The target is a Fido domain-containing protein.

Target sequence: MSGLIFLSLEEIIVIHEKMVGVGGGSTGICDITLLHAAIERPKASFAKRALYPTIWLQAAALMQSLVKNHPFIDGNKRTAFFGSMRFLSRNGWLLTATNAAVVTFVLEVETKNLEVTEIAAWLKKNCKLTKNNHPSSPI

Starting minibinder: MTEEEKEIFEEGLEILKLILRILGDDKNDEKDEKELKEKREAFEEKFGISSFTAIMFVLEQLGLY

The predicted pose of the binder on its target:
């Protein structure tokens, strides 16, 4: 792991609770084993080789797993997207896509059963590396 | 926070709430997607900035970024 900052279980739960609090719905974990699996997937290896060797594949693995594993009662798509964006932000990347493109894309992850590589390609195309790390600045 | 920044936060928060509703696990309402399009376009026309920039500002104020 090249010094990347990965999200903890606690951070993902906080994101989930905030996204449900803002957007409505029921908080709660439906399956803690599936939640843990989704959070650990970006770090997965086989035969000492990383399965997700780029930050894009790692963010995509987190997003796909949270959508598909459905570990929360509600807010799985919300948590998947904003969790992945938090991960990218902590590692210096800022999303540049429009809100409409984001909504369409996140819905498609579920409805079109997008593969990790497809999600990673979308994320790479729609993020830019931040200099000076001022994501709150009016751009 | 300036008066304009307060407006951006408040309208950005409304857009975020609508995005989160659309991304709920229940089947989303087509009316919500239409409303999001209208609010995003009005926001961008009014403030001359991306509504995504507003969402990032809101998330920062909420302690998520």
């Amino acid at each position: 792991m090249s010094g990347l900052i990965f999200l903890s279980l606690e951070e993902i739960i906080v994101i989930h609770e905030k996204m449900v609090g803002v957007g409505g719905g029921s908080t709660g974990i439906c399956d803690i084993t599936l939640l843990h699996a989704a959070i650990e997937r970006p770090k997965a290896s086989f035969a000492k080789r990383a399965l997700y060797p780029t930050i894009w594949l790692q963010a995509a693995a987190l997003m796909q797993s949270l959508v598909k594993n459905h570990p929360f009662i509600d807010g799985n798509k919300r948590t998947a997207f904003f969790g992945s964006m938090r991960f990218l932000s902590r590692n210096g990347w800022l999303l540049t896509a429009t809100n409409a493109a984001v909504v369409t894309f996140v819905l498609e992850v579920e409805t079109k059963n997008l593969e990790v590589t497809e999600i990673a390609a979308w994320l790479k195309k729609n993020c830019k590396l931040t200099k000076n790390n001022h994501p709150s600045s009016p751009i | 926070m300036t008066e304009e920044e307060k407006e951006i936060f408040e309208e950005g928060l409304e857009i975020l709430k609508l995005i989160l509703r659309i991304l709920g696990d229940d089947k989303n309402d087509e009316k919500d997607e239409k409303e999001l399009k209208e609010k995003r376009e009005a926001f961008e026309e009014k403030f001359g900035i991306s509504s995504f920039t507003a969402i990032m500002f809101v998330l920062e104020q909420l302690g998520l970024y």

Every structure and binding effect described here is computed rather than measured.

The first variant is L16K/I19L/R40K. In the binder's first helix, Leu16 rests on target Val22 and Ile19 on target Asn99 and Val103, while Arg40 in the second helix only grazes target Asn99 and Ala100. Together, the replacements are predicted to weaken binding greatly, so the starting design stays. No reliable pose emerges. Putting a charge against hydrophobic Val22 may be costly, but the three effects cannot be separated.

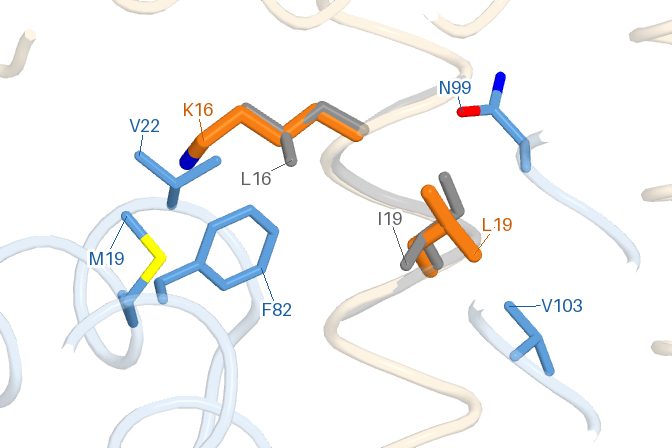
L16K and I19L overlaid on the earlier pose, with old side chains gray, new ones orange, and target Met19, Val22, Phe82, Asn99 and Val103 blue. Dashes in these pictures mark polar contacts in a single prediction; some don't hold up in repeat predictions, and the text doesn't count them.

S51Q changes a third-helix serine that hydrogen-bonds to target Asn99. It is expected to hurt and is dropped. Glutamine keeps the bond and packs against Asn99, but binder Ile19, Gly24 and Leu64 lose contact with target Val103, Lys77 and Met19, respectively. Although other contacts form, the longer side chain probably nudges the binder out of its better seating.

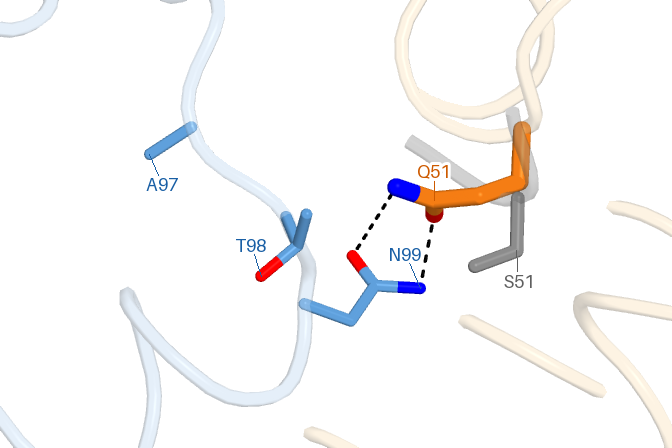
S51Q beside target Ala97, Thr98 and Asn99.

F57W/E60S/L62M also lies in the third helix. Phe57 and Glu60 have no steady target partner, and the Leu62 backbone hydrogen-bonds to target Lys18. This variant is predicted to strengthen binding and becomes the best design so far. Trp57 lies along Ser136, Ser137 and Pro138 in the target's C-terminal tail, Ser60 meets target Pro135, and Met62 keeps the backbone bond while reaching target Val22. Binder Glu4 and Glu5 also engage the tail. The added surface plausibly explains the gain, though no single replacement can take the credit.

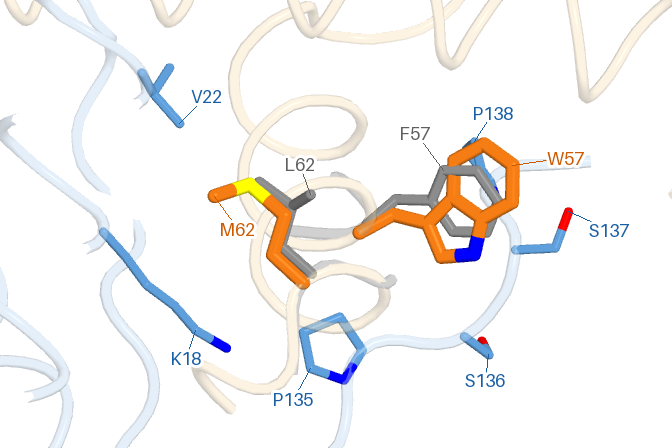
F57W and L62M with target Lys18, Val22 and Pro135 through Pro138.

L64V shortens a residue in the binder's terminal loop that touches target Ile15, Lys18 and Met19 and bonds through its backbone to target Arg86. The replacement is expected to help and is carried forward. Valine retains Lys18 and Met19, while binder Ser60 gains a hydrogen bond to the backbone of target Pro135. A compact side chain may let this end of the binder settle better despite touching less.

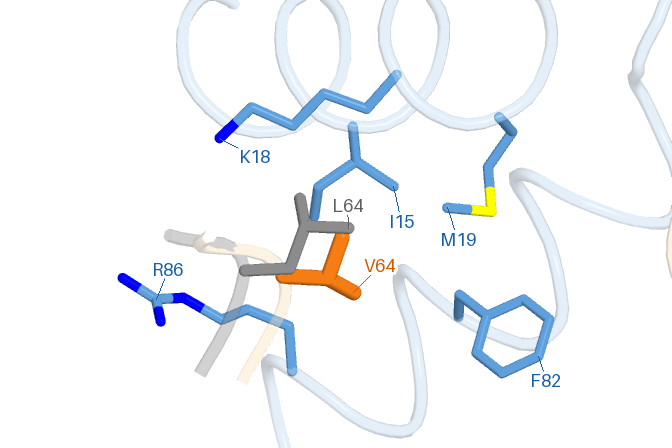
L64V near target Ile15, Lys18, Met19 and Arg86.

D25T alters the loop after the first helix. The aspartate forms a salt bridge with target Lys77 and hydrogen bonds to target Gly75 and Asn76, despite the like charge of target Asp74 nearby. Binding is predicted to weaken sharply, so aspartate stays. Threonine makes no lasting contact, and the backbone bonds from binder Leu20 and Gly24 to target Arg78 and Lys77 disappear, although binder Asp26 takes over the salt bridge. A neutral, branched residue seems unable to stand in for the carboxylate at this polar site.

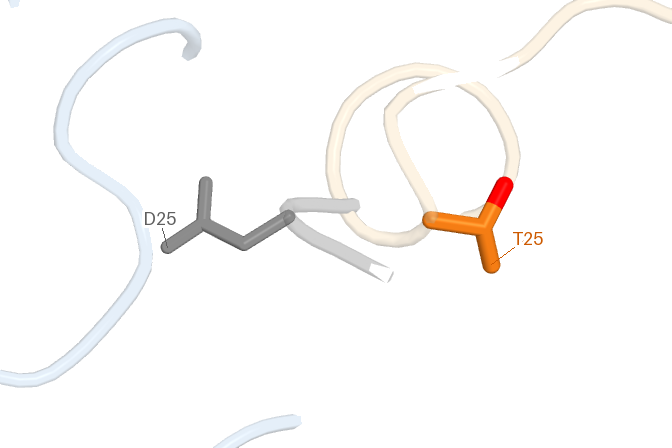
D25T, with the old binder overlaid on the new pose.

E4W replaces a glutamate early in the first helix that leans on target Ile139. This is expected to hurt, and it is not kept. Tryptophan touches the same isoleucine, while contacts shift elsewhere: some form, but binder Asp25 and Ser60 lose hydrogen bonds to target Asn76 and Pro135. The local packing does not explain the result, though those distant losses might.

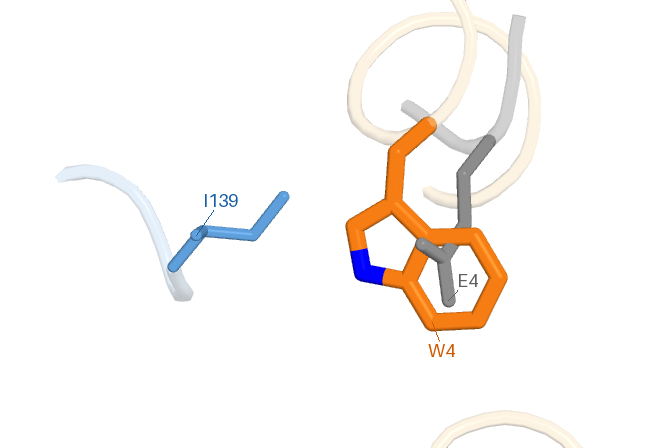
E4W against target Ile139.

Y65L changes the binder's C-terminal residue, which contacts target Met85, Ser89, Leu94 and Pro135 and makes a backbone bond to target Arg86. Leucine is predicted to strengthen binding and joins the best design so far. It keeps just the Met85 packing and the Arg86 bond. Contacts alone do not account for the gain, but a smaller hydrophobic group may fit more comfortably than the aromatic ring.

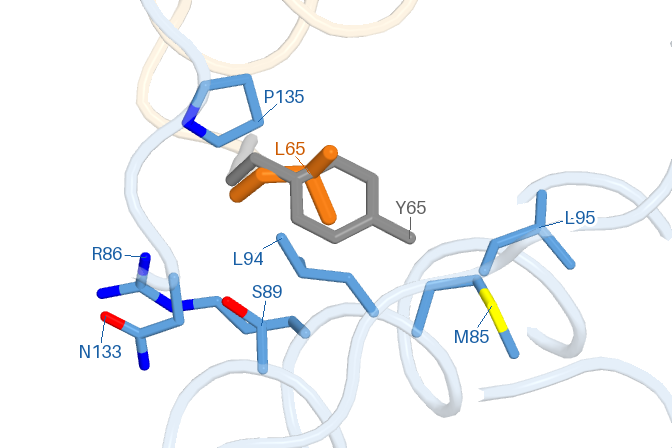
Y65L among target Met85, Arg86, Ser89, Leu94 and Pro135.

S51D returns to the serine bonded to target Asn99. Predicted binding is essentially unchanged, and serine stays. Aspartate preserves the hydrogen bond. Taken with the glutamine variant, this suggests that length matters more here than charge.

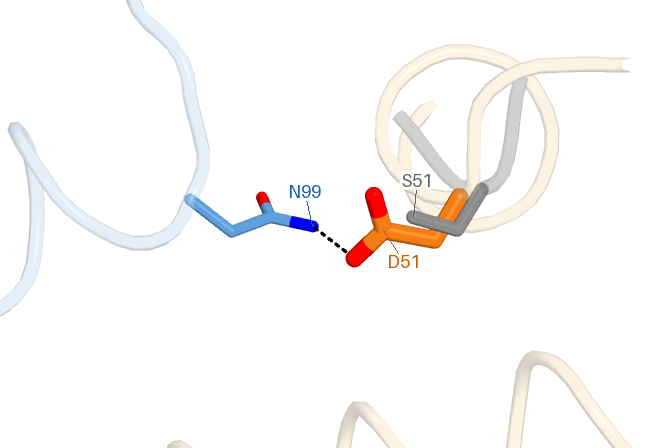
S51D next to target Asn99.

L23V/F52L/L65A trims three hydrophobic side chains. Binder Leu23 sits on target Val103, Val106 and Leu107, Phe52 on target Leu95 and Thr96, and Leu65 on target Met85. The combination is expected to hurt badly and is discarded. Val23 touches target Lys77 but no longer reaches Leu107, and neighboring Gly24 loses its backbone bond. Ala65 gives up Met85, whereas Leu52 keeps its partners. Lost packing at positions 23 and 65 is a reasonable suspect, but neither replacement is tested alone.

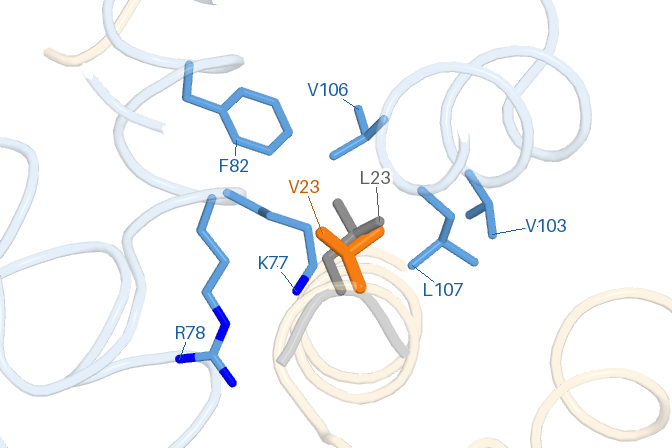
L23V with target Lys77, Val103, Val106 and Leu107.

L13F enlarges a first-helix leucine that only brushes target Val22. It is expected to make little difference and is left out. Phenylalanine does pack against Val22, but binder Leu16 and Met62 lose their hold on it, so the ring apparently just trades places with existing packing.

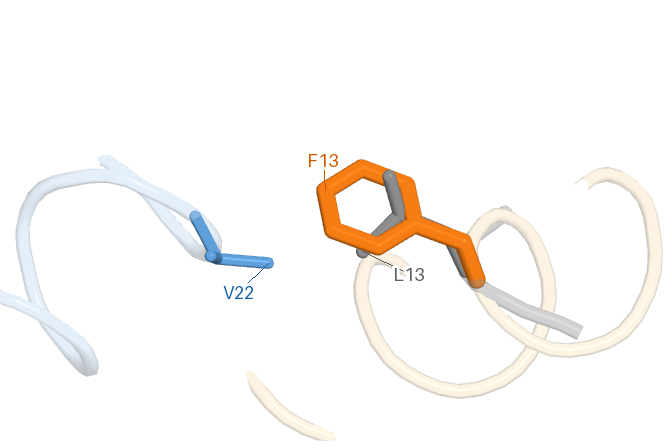
L13F beside target Val22.

L59F changes the third-helix leucine resting on target Phe82. The replacement is predicted to weaken binding severely, so leucine remains. The ring keeps Phe82 and adds target Met19, so the contacts offer no obvious explanation. It may be too bulky or rigid for the space between those target helices.

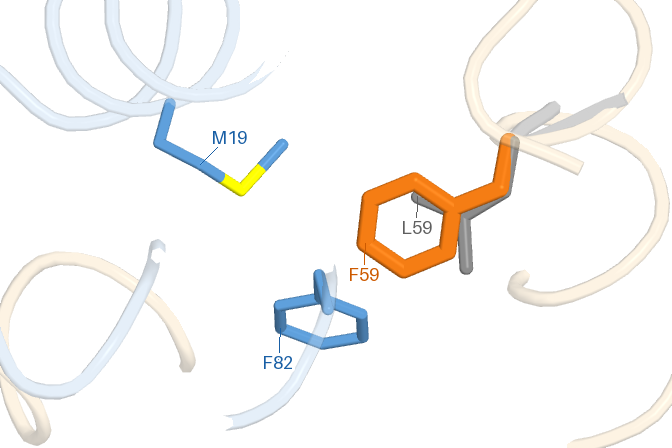
L59F with target Met19 and Phe82.

L65K puts a charged side chain where leucine meets target Met85. It is expected to hurt a great deal and is rejected. The backbone bond to target Arg86 survives, but the Met85 packing goes, as do some contacts along the binder's third helix. Lysine probably suits neither the greasy methionine nor the positive arginine beside it.

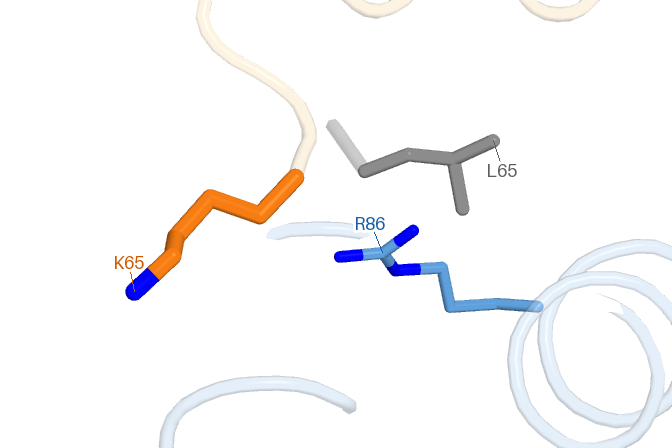
L65K near target Arg86, with the old binder overlaid on the new pose.

K17E reverses the charge of a first-helix residue lying against target Val22. Predicted binding hardly moves, and lysine is retained. Glutamate makes the same contact, although binder Leu16 slips off Val22. Both side chains can pack through their carbon stems, which may be why the charge matters little.

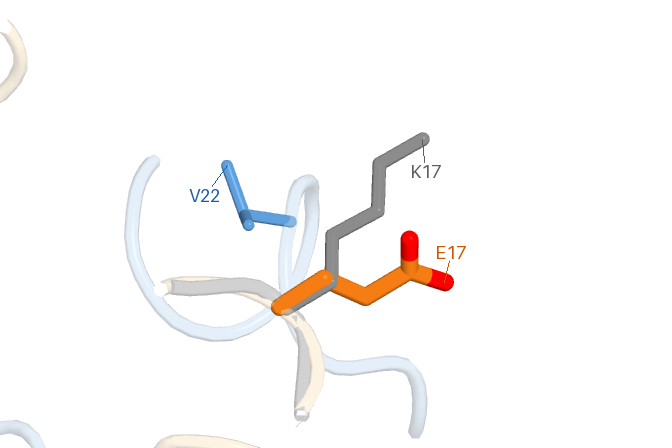
K17E against target Val22.

D25E lengthens the loop aspartate that pairs with target Lys77 close to target Asp74. It is expected neither to help nor to hurt, so aspartate stays. Glutamate lacks the salt bridge and approaches negatively charged target Glu110, but it hydrogen-bonds to target His70 and Asn76. Compared with threonine, this suggests that the site favors a carboxylate and can accommodate it in more than one way.

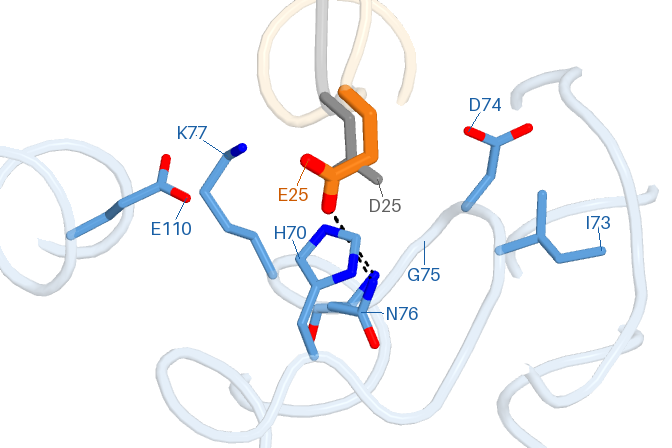
D25E among target His70, Asp74, Asn76, Lys77 and Glu110.

V64W places a large ring where the binder's valine touches target Lys18. Binding is predicted to weaken greatly, and valine is kept. Tryptophan spreads over target Lys18, Met19 and Val22, while binder Met62 loses its backbone bond to Lys18 and, along with binder Leu16, its contact with Val22. The ring likely crowds its neighbors, consistent with valine also outperforming leucine here.

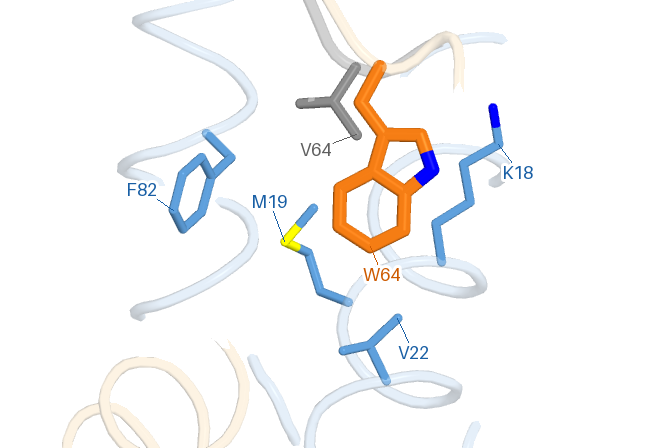
V64W with target Lys18, Met19, Val22 and Phe82.

F52M replaces the third-helix phenylalanine lying on target Leu95 and Thr96. Methionine is expected to help, making this the best design so far. It packs against target Asn99 instead, while binder Arg40 gains a hydrogen bond to that asparagine and binder Ile8 reaches target Pro138. The flexible side chain may allow a closer fit around Asn99.

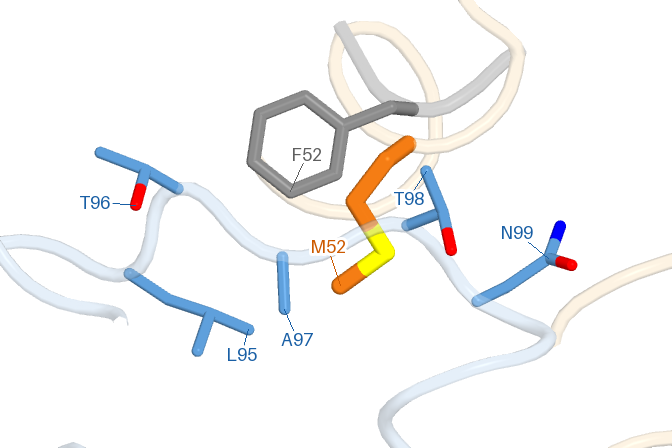
F52M alongside target Leu95 through Asn99.

I8V shortens a first-helix isoleucine touching target Pro138 and Ile139. No real change in binding is predicted, and isoleucine stays. Valine lets go of Pro138, but binder Ile49 picks up Ile139, perhaps compensating.

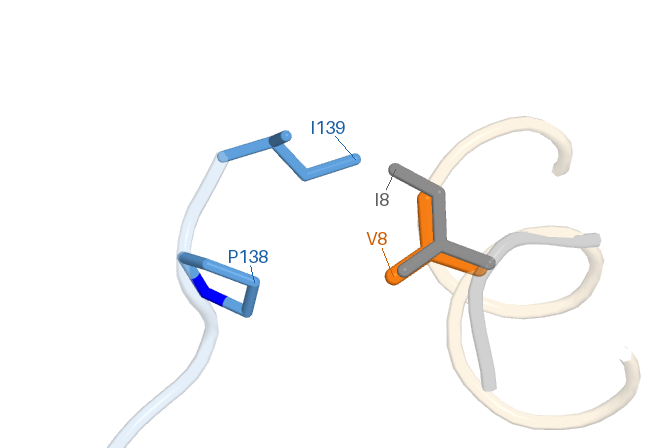
I8V beside target Pro138 and Ile139.

I49V changes the loop just before the third helix, where isoleucine contacts target Pro138. The effect is expected to be neutral, so the replacement is not adopted. Valine keeps the contact, suggesting that the extra carbon contributes little.

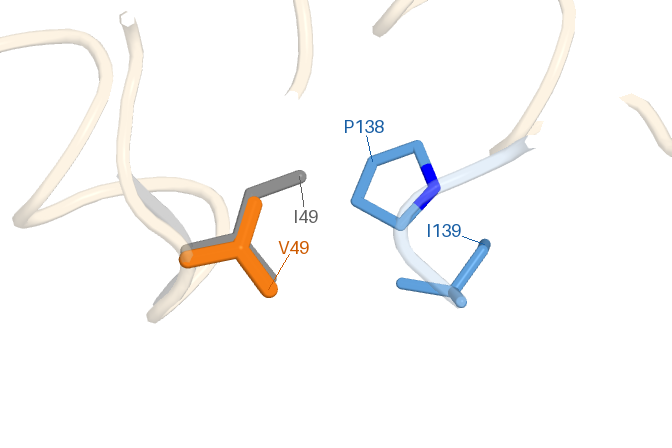
I49V near target Pro138 and Ile139.

The best design overall carries F52M/F57W/E60S/L62M/L64V/Y65L, which together are predicted to strengthen binding greatly over the start.

Final sequence: MTEEEKEIFEEGLEILKLILRILGDDKNDEKDEKELKEKREAFEEKFGISSMTAIMWVLSQMGVL

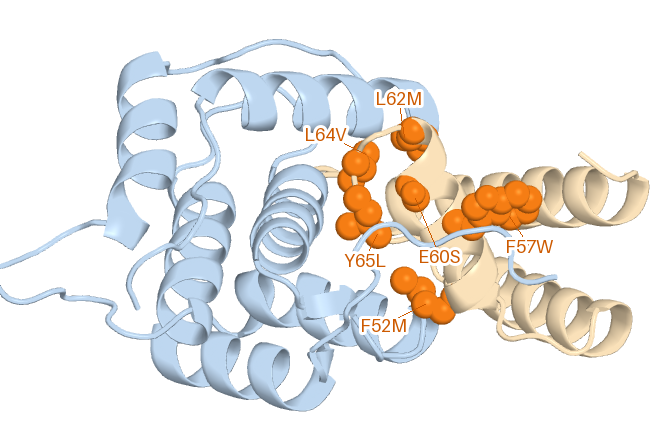
The final complex, with the target pale blue, the binder pale orange and side chains that differ from the start as orange spheres.

The predictions favor a binder with a closely fitted hydrophobic face. Binder Leu16, Ile19, Leu20 and Leu23 cover the target surface formed by Met19, Val22, Phe82, Val103, Val106 and Leu107, and position 59 does much better against Phe82 with leucine than with phenylalanine. Beside this face, position 25 favors aspartate or glutamate for the polar site running from target His70 to Lys77. Near target Asn99, the preference is for a short hydrogen-bonding residue at 51 and methionine at 52. Binder Trp57, Ser60 and Met62 are favored as a set, extending contact to the target's tail and Val22. The binder's C-terminus does best with a small hydrophobic residue at 64 and a medium aliphatic one at 65, while positions 8, 13, 17 and 49 tolerate the replacements tried.

The predictions argue against aromatic bulk at binder positions 4, 59 and 64, threonine at 25, glutamine at 51 and lysine at 65. They also disfavor L16K/I19L/R40K as a group, and shrinking positions 23, 52 and 65 together. Throughout, a side chain that touches more of the target is not necessarily expected to help, particularly when its neighbors lose their own contacts.